Student: The target is a DUF4402 domain-containing protein from Polaromonas sp.

Target sequence: MKTLKLLFALACAAATASTGWAQALVANQPLAFGSFAPGVSSGTVTVSAAGVRNSGGGVFLVPSGSGSVASYTVSGTSSATYAITLPSNGVVVLTSGPNSMAVNNFASSPVGAGLIGGGGTQTLTVGATLSVGSNQATGSYSGSFNVTAEYN

Starting minibinder: SDLPPLRKPAGATEEEYAVLLRVRRDYRRERRRARRRGEPPKMSPKEFKKWMEDLAEAFVKENQ

Tutor: All the structures and binding effects we discuss are computed predictions, not measurements.

Student: The first trial combines E15R, R22K and L55F in the binder. E15 hydrogen-bonds to target S64 and lies against V62 and P63, R22 rests on F60, and L55 grazes P38 and T138. Does this weaken or strengthen predicted binding?

Tutor: It weakens it greatly, leaving no reliable pose. Reversing the charge at 15 may disrupt the bonds to S64, but any of the mutations could be responsible.

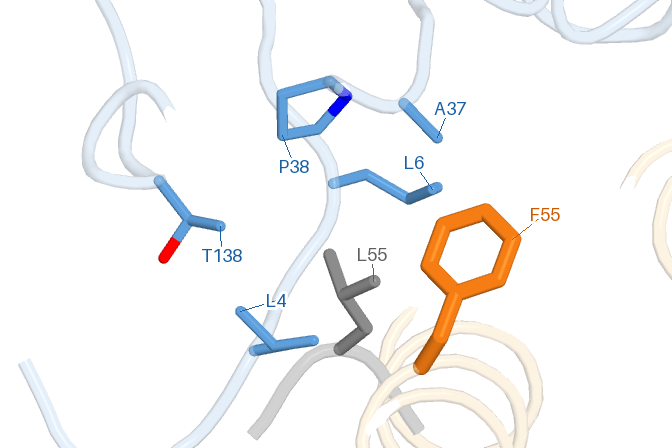
L55F near target A37, P38 and T138, with the old side chain gray, the new one orange and target residues blue. Here and below, any dashes link polar atoms that lie close in one sampled model; only those that persist from model to model count as bonds in the text.

Student: Next come E15H, F48L and E62D. E15 holds target S64, F48 touches V40, and E62 lies against K5. Weaker or stronger in the model?

Tutor: Much weaker, again with no dependable pose. Both failed variants replace E15, which suggests its hydrogen bonds matter, though neither isolates it.

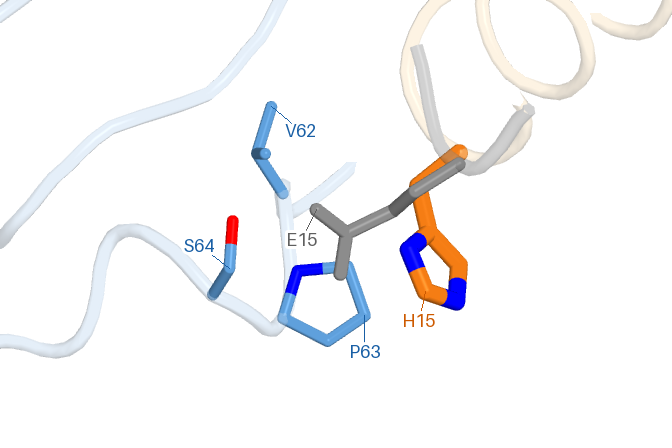
E15H overlaid on the earlier pose, beside target V62, P63 and S64.

Student: What's the predicted binding outcome of E30Q, W51H and L55I? E30 touches target V40, W51 covers P38, G39 and N135, and L55 only brushes P38 and T138.

Tutor: A large improvement, making this the current lead. Q30 still touches V40. H51 keeps P38 and N135, gives up G39, and hydrogen-bonds to the P38 backbone. I55 settles against target L6 and A37. A new polar anchor beside better hydrophobic packing could explain the gain, but the credit belongs to the set.

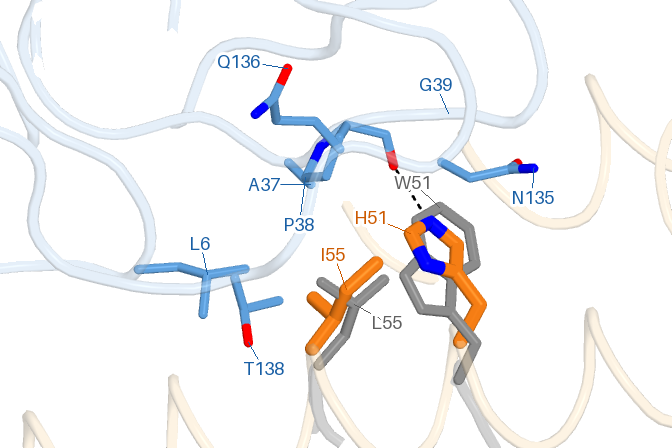
W51H and L55I among target L6, A37, P38 and N135.

Student: Binder E16 has no lasting contact with the target. Does E16Q weaken or strengthen modelled binding?

Tutor: It strengthens it, so Q16 joins the current lead. Q16 only skims target V62. Elsewhere, binder E62 gains a hydrogen bond to target S35, while binder F59 loses contact with L6. The benefit may be indirect, perhaps from removing a negative charge next to E15.

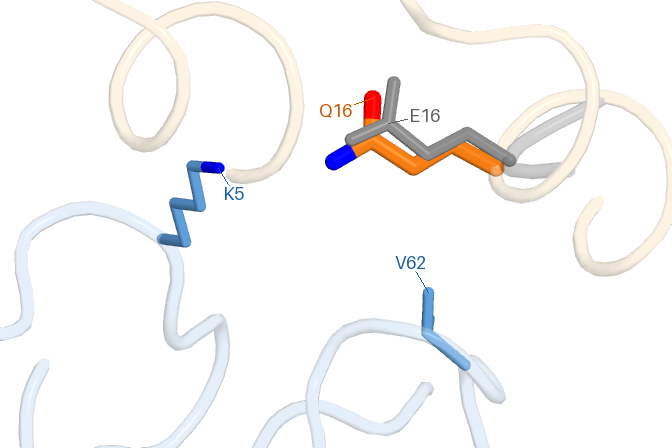
E16Q with target K5 and V62.

Student: Now H51W, D54V and F59Y. In the current lead, H51 hydrogen-bonds to target N135 as well as the P38 backbone, D54 grazes T138, and F59 rests on V62. Is the prediction weaker or stronger?

Tutor: Far weaker, with no trustworthy pose. Restoring tryptophan may cost the histidine's bonds, but the starting design accommodated W51, so the other mutations may contribute.

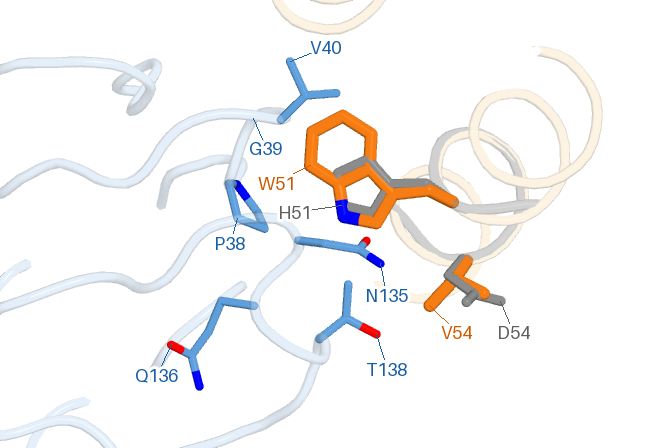
H51W and D54V overlaid on the earlier pose, near target P38, N135 and T138.

Student: What's the computed outcome of F59T alone, replacing the ring that meets target V62?

Tutor: A reduction in binding. T59 makes no persistent target contact, and binder I55 loses its packing against P38. Threonine is probably too short to reach the valine and fill that space.

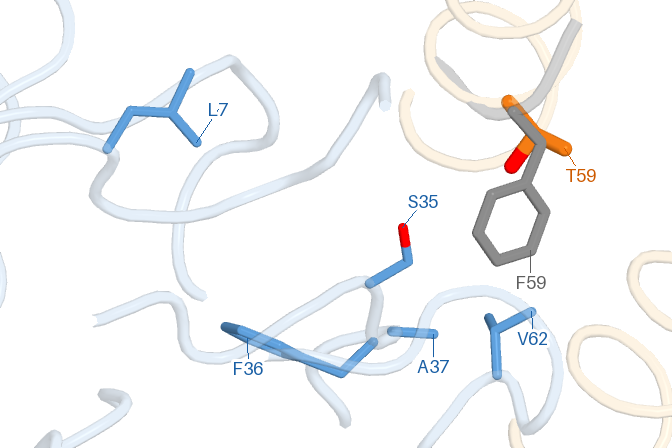
F59T near target A37 and V62.

Student: Does H51L weaken or strengthen predicted binding? The histidine both touches and hydrogen-bonds to target P38 and N135.

Tutor: It weakens it sharply, and no convincing pose remains. This trial isolates position 51. Leucine offers hydrophobic bulk but its side chain cannot hydrogen-bond, so the histidine's polar contacts, and perhaps its flat shape, appear important.

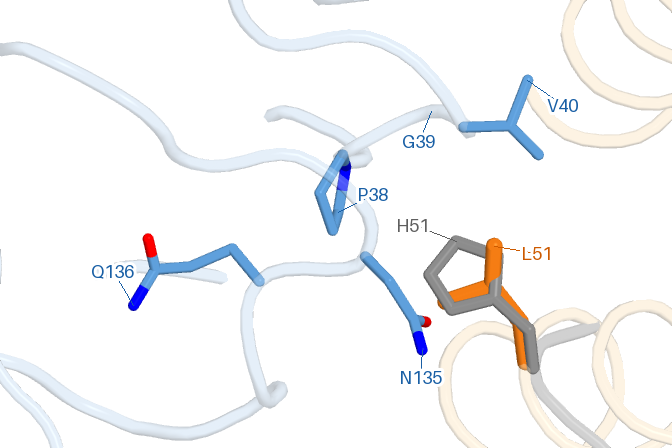
H51L overlaid on the earlier pose, beside target P38 and N135.

Student: Take K42E, A58I and E62L. K42 hydrogen-bonds to target S41, A58 sits against T138, and E62 touches K5 and L6 while bonding to S35. Weaker or stronger, as modelled?

Tutor: Much weaker. E42 only brushes target V40 and S41, and L62 hardly reaches L6, so their hydrogen bonds are gone. I58 touches L6 and T138, and binder E15 picks up target V62, but I55 leaves P38. The added packing apparently cannot make up for the losses.

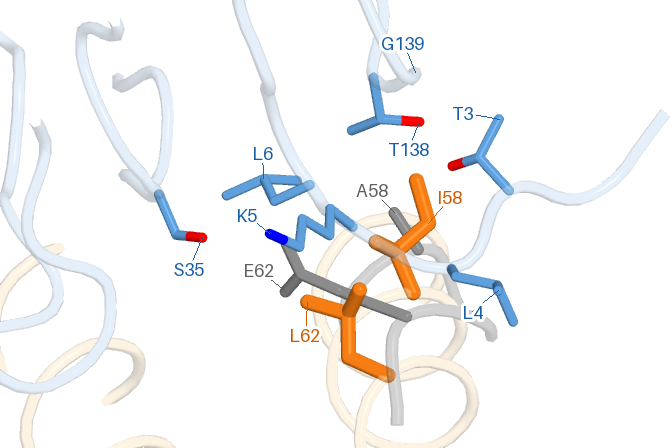
E62L and A58I near target K5, L6, S35 and T138.

Student: What's the predicted outcome of E62R by itself? That glutamate has target K5, L6 and S35 as partners.

Tutor: A large reduction. The binder shifts on the target, and R62 makes only glancing contact with L4 and S35. A positive charge plausibly suits the neighborhood of K5 poorly, and arginine does not keep the S35 bond.

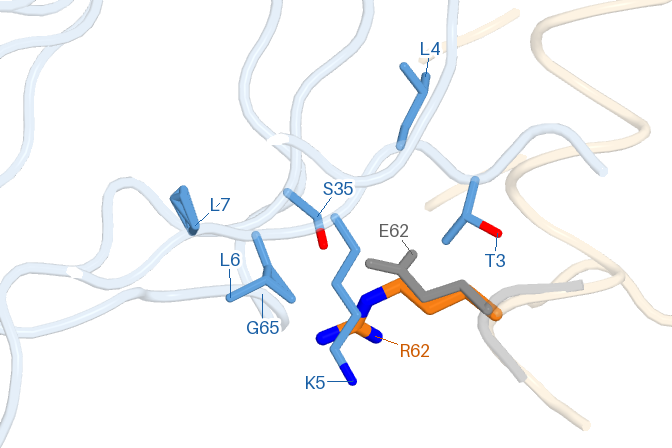
E62R near target L4, K5 and S35.

Student: Does E62N, at that same spot by target K5, L6 and S35, weaken or strengthen computed binding?

Tutor: It weakens it, though less than arginine does. N62 lies against target L6 and L7, without the K5 contact or the S35 bond, while binder E15 gains target V62. Being polar seems insufficient here: glutamate's reach and charge may both count.

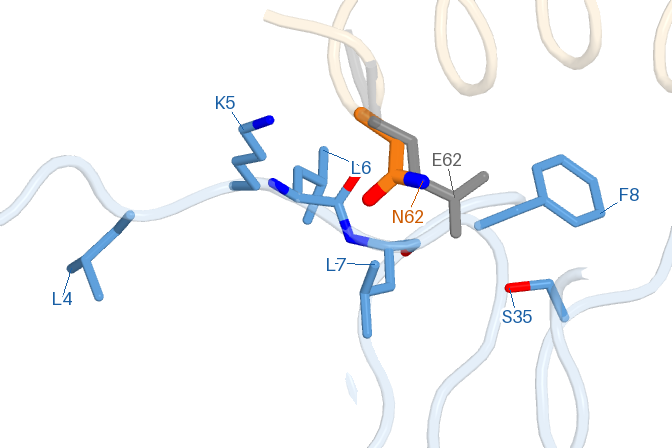
E62N among target K5, L6, L7 and S35.

Student: Next are D54N, I55F and E62Y. D54 skims target T138, I55 fits against A37 and P38, and E62 meets K5, L6 and S35. Weaker or stronger in the prediction?

Tutor: Far weaker. N54 still only skims T138, and F55 spreads over target L7, A37, P38 and T138. However, Y62 retains just L6, and binder H51 stops packing against P38. The larger ring at 55 may crowd the histidine, although losing E62 could account for much of the drop.

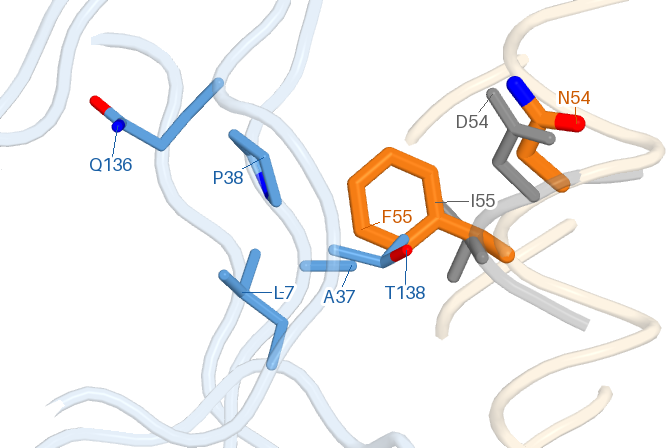
I55F and D54N near target L7, A37, P38 and T138.

Student: What's the modelled outcome of A58L, where the alanine touches target T138?

Tutor: A large reduction in binding. L58 still touches T138, but binder H51 loses both its hydrogen bond and its packing with target N135. I infer that the extra bulk disturbs the fit about two helical turns away.

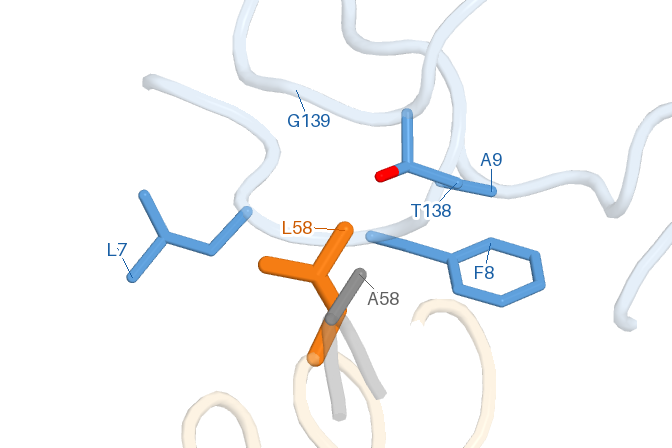
A58L beside target T138 and G139.

Student: Binder N63 makes no consistent target contact. Does N63L weaken or strengthen predicted binding?

Tutor: It weakens it greatly. L63 just brushes target K2, and binder E15 gains contact with target V62. These small changes don't explain so large a drop.

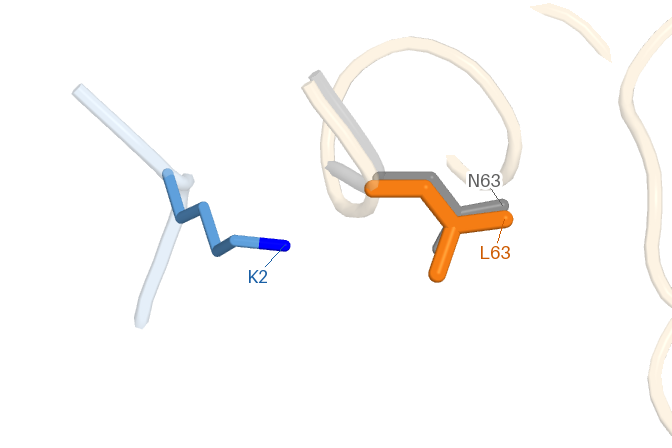
N63L with target K2.

Student: With F59A replacing the ring against target V62, is modelled binding weaker or stronger?

Tutor: Weaker. A59 has no stable target contact, and although binder E15 now touches V62, that doesn't compensate. Alanine and threonine both fall short, which suggests that this position needs a large side chain.

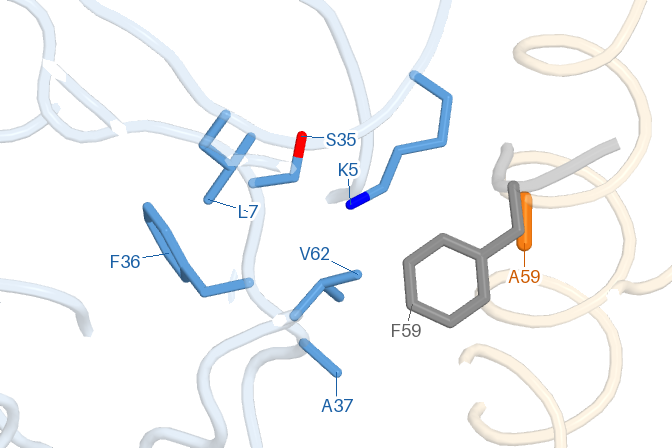
F59A near target A37 and V62.

Student: What's the predicted outcome of H51F, A58I and E62K? H51 bonds to target P38 and N135, A58 touches T138, and E62 meets K5, L6 and S35.

Tutor: A large reduction, with no credible pose. Each mutation resembles one that hurts alone: a nonpolar residue at 51, more bulk at 58, a positive charge at 62. Their shares can't be separated.

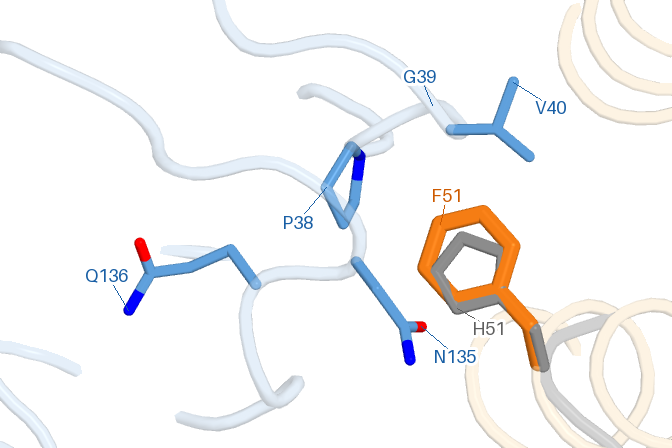
H51F overlaid on the earlier pose, near target P38 and N135.

Student: Do Q30E, H51Y and E62H weaken or strengthen computed binding? Q30 rests on target V40, H51 bonds to P38 and N135, and E62 bonds to S35 beside K5 and L6.

Tutor: They weaken it severely, and the binder has no reliable placement. Tyrosine can hydrogen-bond, but its hydroxyl lies farther out than histidine's nitrogens and may miss the same partners. The other mutations could matter as much.

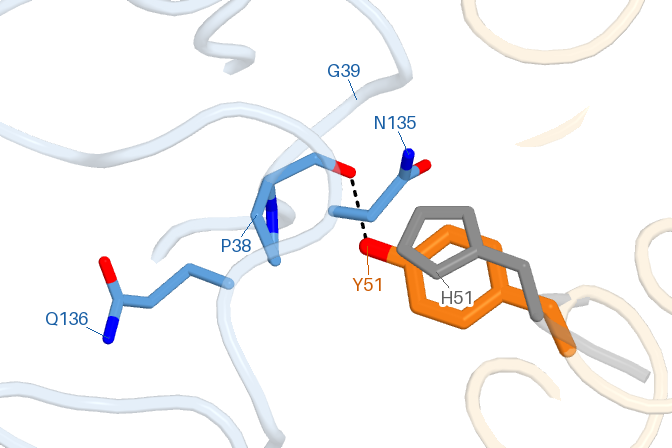
H51Y beside target P38, G39 and N135.

Student: Consider D26M, D54K and I55F. D26 lies against target F60, D54 grazes T138, and I55 touches A37 and P38. Weaker or stronger, as predicted?

Tutor: Much weaker, without a dependable pose. Every variant carrying F55 fares badly, which hints at crowding, but that mutation never appears alone.

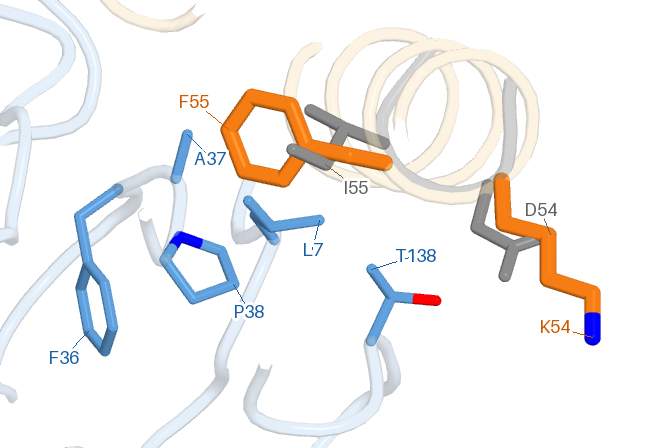
I55F and D54K overlaid on the earlier pose, near target A37, P38 and T138.

Student: Which design is best overall?

Tutor: The one carrying E16Q, E30Q, W51H and L55I. It is predicted to bind far better than the starting design, and its modelled interface is a confident one.

Final sequence: SDLPPLRKPAGATEEQYAVLLRVRRDYRRQRRRARRRGEPPKMSPKEFKKHMEDIAEAFVKENQ

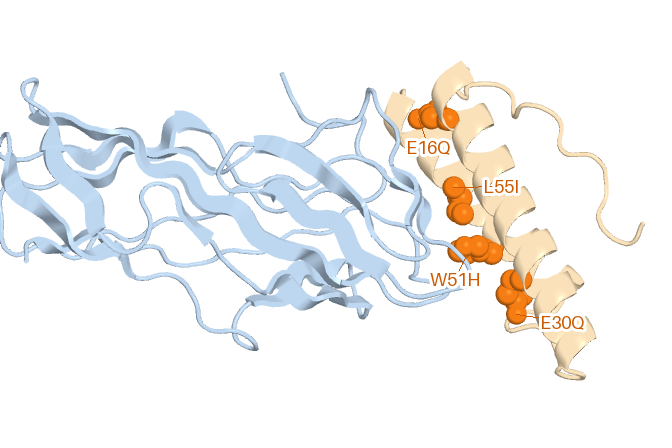
The final complex, with the target pale blue, the binder pale orange and side chains that differ from the start as orange spheres.

Student: So what does this target want from a binder?

Tutor: The predictions favor well-placed hydrogen bonds with closely fitted packing around them. On the binder's second helix, that means histidine at 51 for the target's P38 backbone and N135, and glutamate at 62 for S35, K5 and L6. Between them, they favor a small alanine at 58 against target T138 and a large phenylalanine at 59 against V62. Isoleucine at 55 fits A37 and P38, though it is never tested alone.

On the first helix, neutral glutamine is preferred to glutamate at 16. Binder E15 bonds to target S64, V19 meets V62, and R22, V23 and D26 lie against F60. Binder Y27, Q30, M43 and F48 gather around target V40, while loop residue K42 bonds to S41. Those contacts describe the model, but no single mutation establishes their importance.

The predictions argue against a nonpolar replacement at 51, added bulk at 58, a small residue at 59, a positive or shorter side chain at 62, and leucine at 63. Extra hydrophobic contact does not appear to pay when it comes at the cost of the hydrogen bonds.